# Supplementary Note: Single mutations in a 70-residue minibinder against the chemotaxis protein CheW

The target was CheW from Cytophagales, an adaptor that links chemoreceptors to the kinase CheA in bacterial chemotaxis. The binder was a 70-residue helical minibinder. All structures and binding changes described here are computational predictions; none was measured.

Target, CheW: METASVSGAYLTFLLGDEKFAVHVDNVQEVVELNQITKVPNTPDYMLGIINLRGRVLPLLDTRLKLGLPAGERTSKNRILILEIAEADEKTIQIGAIVDVAREVVEINMQQIQKPADIDSYRHSTPVTGIVNNQGDITMIIDINKVFSTADISIVNEF

Starting binder: LPLLTPEEFPLFVAAYKRHQTMLPFTRTLIRLAKKDGDEEARQRHEAIERQILRTMAFLKARIEDYLANQ

Backbone model:
């Protein structure tokens, strides 16, 4: 209900063959995949750290965070630089790898089909809505339900 | 075209601002496609940029017409 499924500007992207969208207010920039420095003894979704113009950021695998298989890296991979909510209205920045950054589109609230309460035991799902364009489905996600400060706790110690 | 209603005016302003937000991301995608030599992606993103700019021009004209008639 909060900000994840509102009318606005969205960046669409692919994870494998699946199309997703995030509100652009949560995206600081889109950059190409760069050299990754691995951090030992981290979960499989923690790919390592990257250097973005002198800033050191954690890089997380969006596919693995959503329970999708990791893919091979290609020249089309992009990193979304995301702002993740932290306590007390603070935010932190992370990099999230995606398979393809597709397009930026306006999505009106009327286009968004909210998930029915089909299964009330799944309220924690990061998918907050879908857009169905004649079978071409885009899943709107709330990045704060995908990523959290716990995901980067080891990097924060540095 | 008829003037925007008072109910429509804020919706058009919001749509204009949303398109302003979309533009730098689309331009980044153009730049990255050019760097990769991905001609198909470049053409697709440039078409999207043109659509955004056309929509912004339309919205701006309707907004300015409303303001001029208040």

In the modelled starting complex, the binder lay against the target mainly through its helix 1, with helix 2 adding contacts at one edge. The centre was greasy: the binder's M22 sat against the target's A9, V104 and V105, F25 against V24, V27 and V104, T28 against V30, and L32 against V30, V31 and R78. Charged pairs flanked it. The binder's R18 paired with the target's E106, K35 with E32, and D36 with R78, although D36 also lay near the like-charged E32. From helix 2, H45 hydrogen-bonded to the backbone of the target's R102, I48 packed against E103, and R44 sat close to R102, another positive charge.

Each round introduced one mutation into the reference, meaning the best design up to that point. A mutation was carried forward only if it was predicted to improve on the reference.

## Round 1: T28->M

Logged T28->M. Predicted affinity for the target worsened by a large margin, and the starting design remained the reference. T28, on helix 1, had rested its small side chain against the target's V30. With methionine there, the model no longer settled on a dependable placement, so no new contacts could be read. Methionine is greasy enough for a valine neighbour but considerably longer than threonine, so lack of room is a plausible reason.

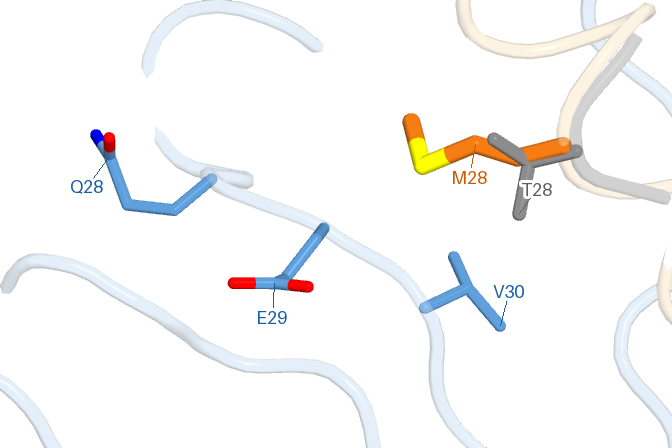
Close-up of T28->M on the binder, with the old side chain in gray, the new one in orange and the target's Q28, E29 and V30 in blue. These views use one predicted model apiece and draw its polar contacts as dashes; a bond that most other predictions lack is treated as absent in the text.

## Round 2: K35->R

Here K35->R lowered predicted binding, and the reference did not change. K35 sits toward the end of helix 1, where it packed against the target's E32 and formed a salt bridge with it. Arginine kept both interactions and the same positive charge. The listed contacts therefore do not explain the loss.

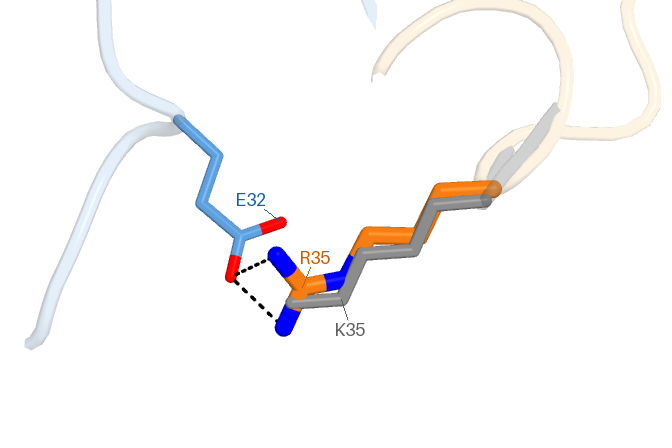
Close-up of K35->R on the binder beside the target's E32.

## Round 3: D36->K

In our computational screen, D36->K was predicted to weaken binding severely, and it was not adopted. D36, beside K35 on helix 1, had formed a salt bridge with the target's R78 while lying near the negative E32. The lysine variant gave no reliable pose. The mutation swapped an acid for a base, so the likely problem is that attraction to R78 was replaced by repulsion.

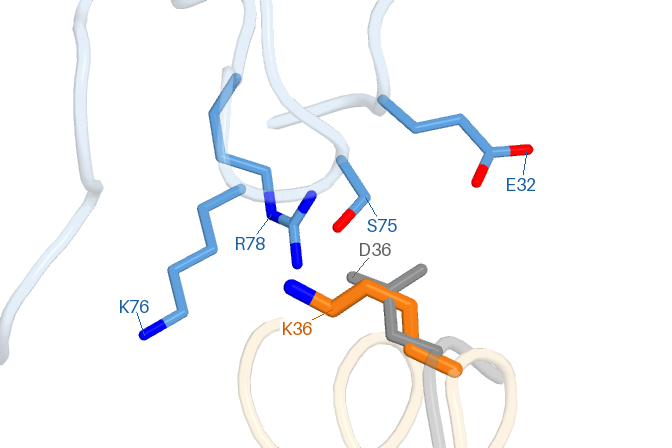
Close-up of D36->K, with the variant laid onto the earlier design's pose near the target's E32, S75, K76 and R78.

## Round 4: L32->E

As a result of L32->E, predicted affinity decreased sharply, and the reference stood. L32 had filled a greasy spot on helix 1, touching the target's V30, V31 and R78. Once it was glutamate, the model could not place the binder with confidence. A charged side chain is a poor partner for two valines, which probably outweighed any attraction to R78.

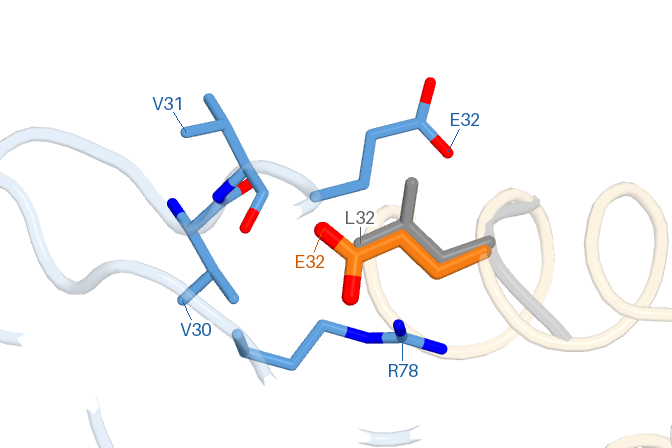
Close-up of L32->E, with the variant laid onto the earlier design's pose near the target's V30, V31, E32 and R78.

## Round 5: R18->L

Benchmarked against the reference, the R18->L variant ranked lower for predicted binding and was set aside. R18, on helix 1, had packed against the target's G8 and formed a salt bridge with E106. Leucine touched G8, A9 and E106, and the binder's R44 gained a salt bridge with the target's E103. The added contacts evidently did not compensate; the lost charge pairing with E106 is the likeliest reason.

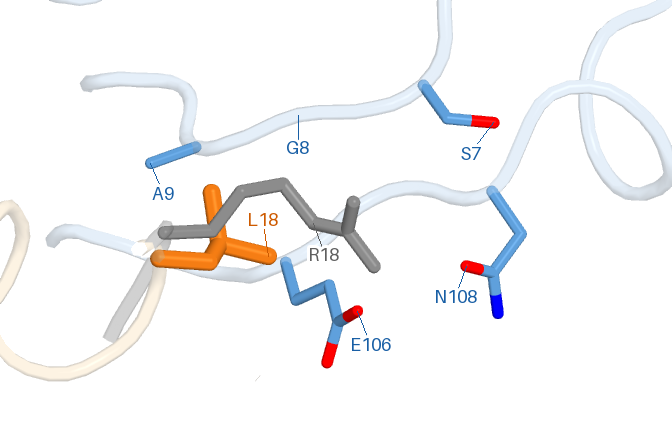
Close-up of R18->L on the binder near the target's S7, G8, A9, E106 and N108.

## Round 6: L32->D

The result for the L32->D variant was blunt: it was predicted to bind the target much worse. The reference kept its leucine, with its contacts to the target's V30, V31 and R78. Aspartate is shorter than the glutamate of round 4 but carries the same charge, and again no trustworthy pose emerged. The shared feature, a negative charge in place of a greasy side chain beside valines, is the probable cause.

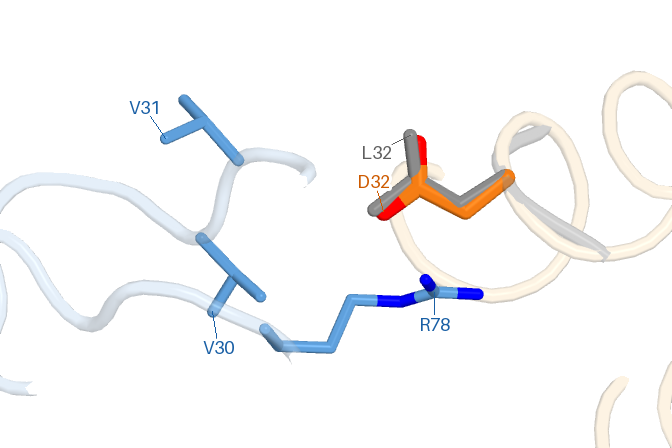
Close-up of L32->D, with the variant laid onto the earlier design's pose near the target's V30, V31 and R78.

## Round 7: M22->N

Logged M22->N. Predicted affinity for the target worsened greatly, and the reference was retained. M22 sits near the middle of helix 1 and had packed against the target's A9, V104 and V105. Asparagine left the model without a credible placement. It is shorter and polar, so it would be expected to suit this greasy patch poorly.

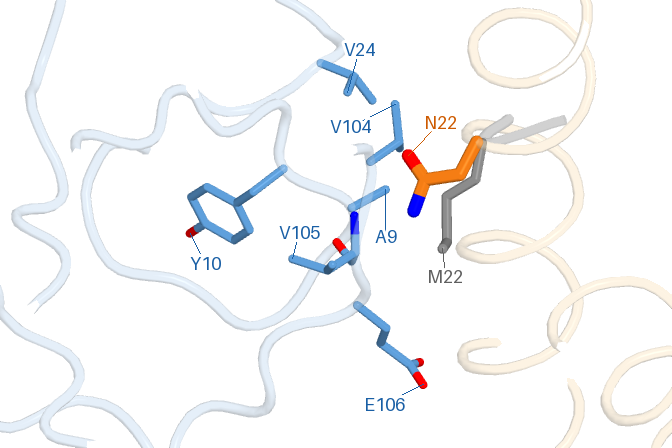
Close-up of M22->N, with the variant laid onto the earlier design's pose near the target's A9, Y10, V24, V104, V105 and E106.

## Round 8: M22->L

Here M22->L lowered predicted binding by a wide margin, and M22 stayed. The same target residues, A9, V104 and V105, were at stake, but this time the replacement was also greasy. Even so, the pose was too uncertain to interpret. Polarity cannot account for this result as it might for asparagine. A difference in shape is possible, but the contacts do not show it.

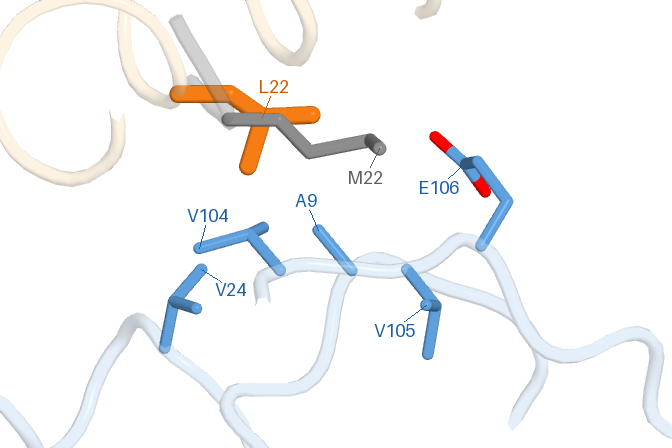
Close-up of M22->L on the binder near the target's A9, V24, V104, V105 and E106.

## Round 9: K35->N

In our computational screen, K35->N was predicted to leave binding about unchanged, and without a gain it was not carried forward. The lysine's packing and salt bridge with the target's E32 gave way to a hydrogen bond from asparagine to the same residue. A neutral polar partner thus appeared to serve E32 about as well as a positive one, which suggests that the full charge at position 35 was not essential.

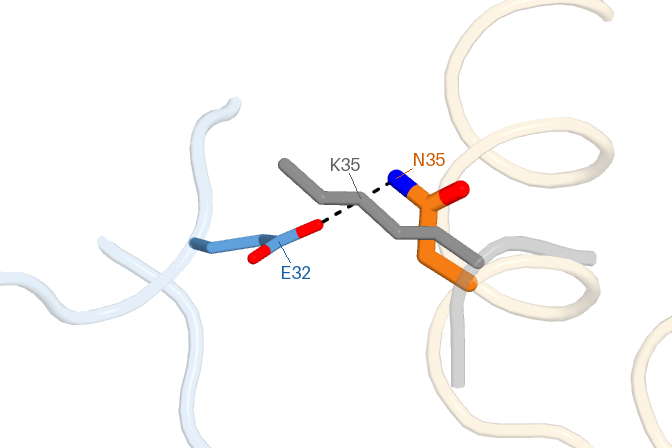
Close-up of K35->N on the binder beside the target's E32.

## Round 10: P24->G

As a result of P24->G, predicted affinity increased by a large margin, and the variant became the new reference. Position 24 lies within helix 1 but had no steady contact with the target, either as proline or as glycine. The changes appeared nearby: the binder's R18 now also packed against the target's A9, and F25 against V30. Removing the bulky proline ring may have let the helix settle more closely, though this is an inference from indirect effects.

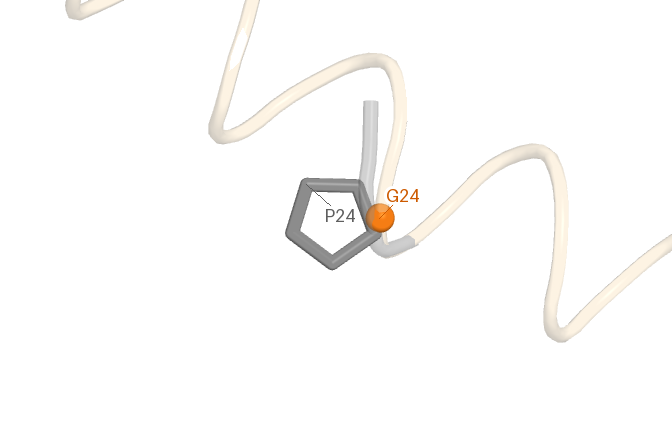
Close-up of P24->G on the binder, where no target residue is close enough to be drawn.

## Round 11: L32->E

Benchmarked against the reference, now carrying G24, the L32->E variant ranked far lower for predicted binding. This was the mutation of round 4 on a new background. L32 still packed against the target's V30, V31 and R78 in the reference, and glutamate again yielded no dependable pose. The G24 change did not rescue it, consistent with an acid being unsuited to this greasy site.

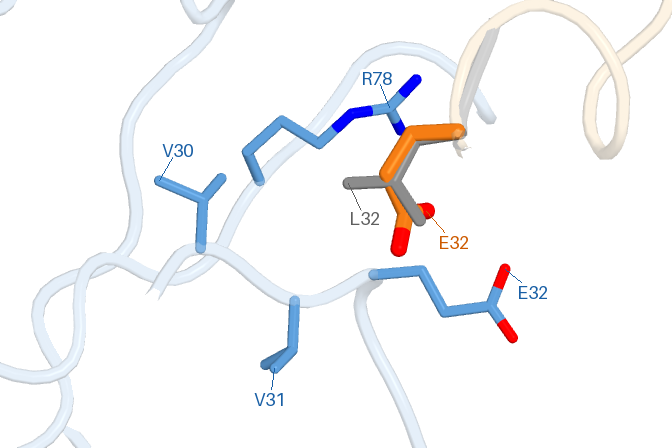
Close-up of L32->E in the G24 background, with the variant laid onto the earlier design's pose near the target's V30, V31, E32 and R78.

## Round 12: H45->Y

The H45->Y variant was predicted to bind the target much worse, so the reference kept its histidine. H45, on helix 2, had hydrogen-bonded to the backbone of the target's R102. Tyrosine kept that bond, added one to the backbone of A101 and packed against R102. Elsewhere, the binder's R18 lost its packing against E106. That single loss seems too small to explain so large a drop, and the local contacts point the other way.

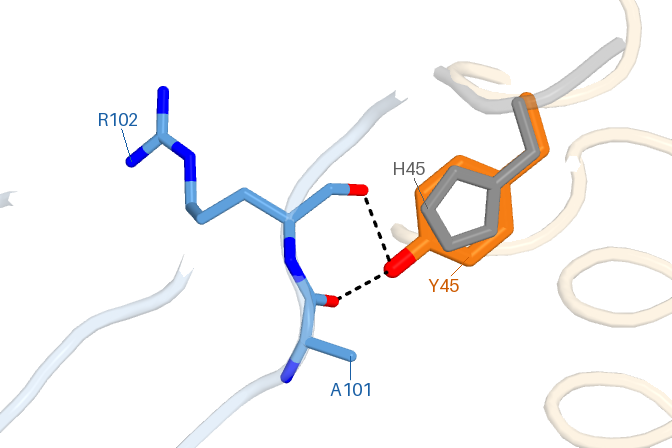
Close-up of H45->Y on the binder near the target's A101 and R102.

## Round 13: T26->A

Logged T26->A. Predicted affinity for the target improved, and A26 joined G24 in the reference. This helix 1 residue only grazed the target's V104 before and after the mutation. Other contacts were rearranged: the binder's R18 hydrogen-bonded to the backbone of S7 but stopped packing against E106, L29 reached V30, and R44 took over from H45 in hydrogen bonding to the backbone of R102. The smaller alanine may have allowed this shift, but the local contact itself explains little.

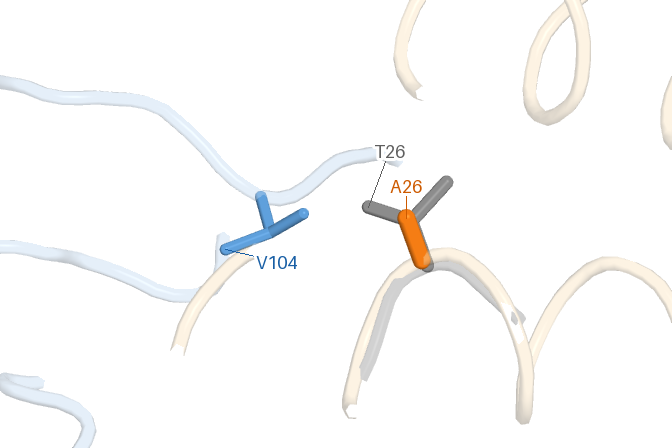
Close-up of T26->A on the binder near the target's V104.

## Round 14: L32->F

Here L32->F lowered predicted binding by a large margin, and the reference was unchanged. Phenylalanine retained the leucine's contacts with the target's V30, V31 and R78 and added E32. Around it, the binder's L29 exchanged V30 for A101 and E103, F25 gained E29, and R44 lost its hydrogen bond to the backbone of R102. Greasiness was preserved, so the larger aromatic ring may simply have fitted less well.

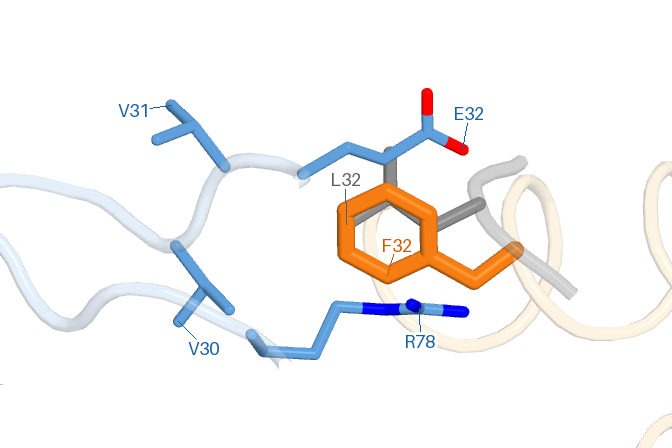
Close-up of L32->F on the binder near the target's V30, V31, E32 and R78.

## Round 15: H19->R

In our computational screen, H19->R was predicted to weaken binding, and H19 was kept. On helix 1, the histidine had made only slight contact with the target's E106. Arginine formed a salt bridge with it, a sensible pairing of opposite charges, while the binder's L29 lost its packing against V30. Since R18 already served E106, a second arginine may have added little, but the contacts do not settle the matter.

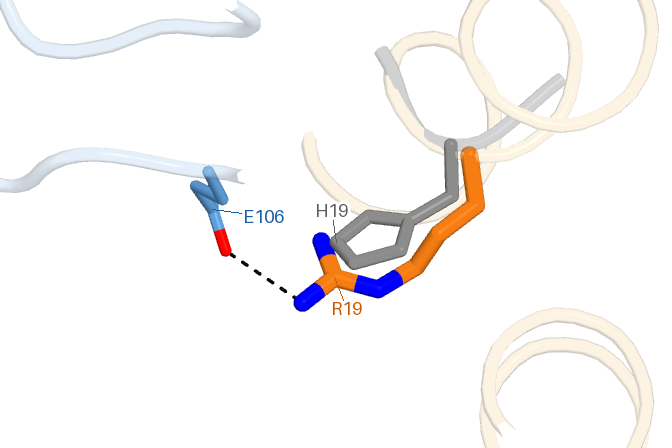
Close-up of H19->R on the binder near the target's E106.

## Round 16: H45->N

As a result of H45->N, predicted affinity increased, and N45 entered the reference alongside G24 and A26. Since round 13, H45 had only skimmed the target's A101 and R102. Asparagine hydrogen-bonded to the backbone of R102. Nearby, the binder's T21 gained contact with V24, and L29 moved from V30 to A101 and E103, while L32 lost V31. The small, polar side chain probably suited this exposed backbone, although the other shifts may have contributed.

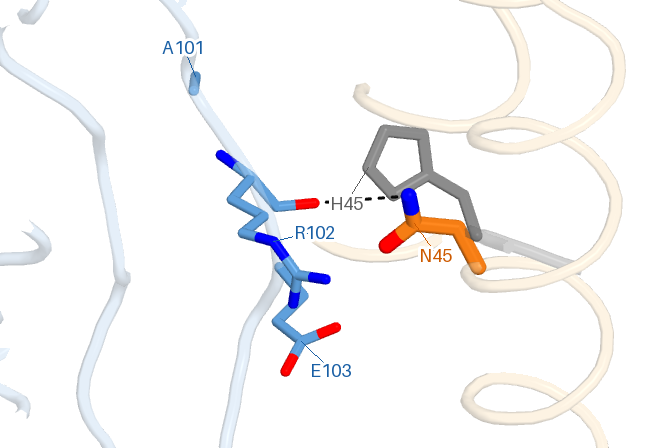
Close-up of H45->N on the binder near the target's A101, R102 and E103.

## Final design and what this target wants

The best design overall carried P24->G + T26->A + H45->N and was predicted to bind far better than the starting design.

Final binder: LPLLTPEEFPLFVAAYKRHQTMLGFARTLIRLAKKDGDEEARQRNEAIERQILRTMAFLKARIEDYLANQ

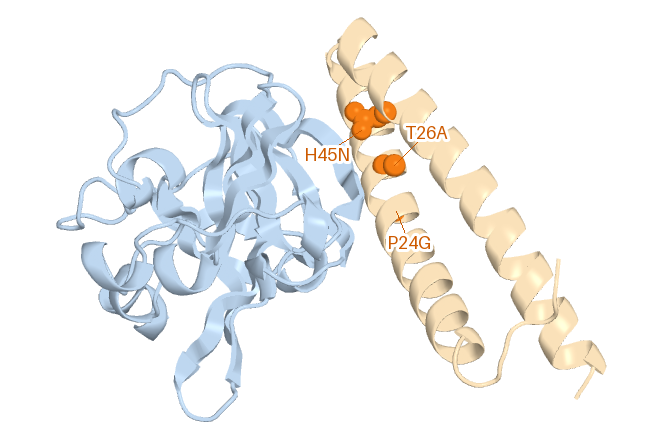
The whole final complex, with the target in pale blue, the binder in pale orange and the side chains that differ from the start shown as orange spheres.

The predictions favored a greasy stripe along helix 1 against the target's valines. M22 and L32 were its most sensitive tested positions. Leucine and asparagine both failed at 22, so methionine is the safest choice there. At 32, leucine outperformed two acids and phenylalanine, which argues against both negative charge and an aromatic ring. F25 and L29 also packed in this stripe but were never varied. Position 28 favored small threonine over long methionine.

Around the stripe, charge needed to match the target. Arginine at 18 was favored opposite E106, yet adding another at 19 did not help. An acid at 36 suited R78, whereas lysine did not. Opposite E32, lysine and asparagine were about equal at 35, while arginine was unexpectedly worse.

On helix 2, the predictions favored asparagine at 45, facing the backbone of R102, over histidine, and tyrosine fared badly despite its extra contacts. The gains at 24 and 26 came from smaller residues with little or no direct contact, so positions beside the interface deserve testing too. Throughout, added contacts were an unreliable guide: several variants gained them and were still predicted to bind worse.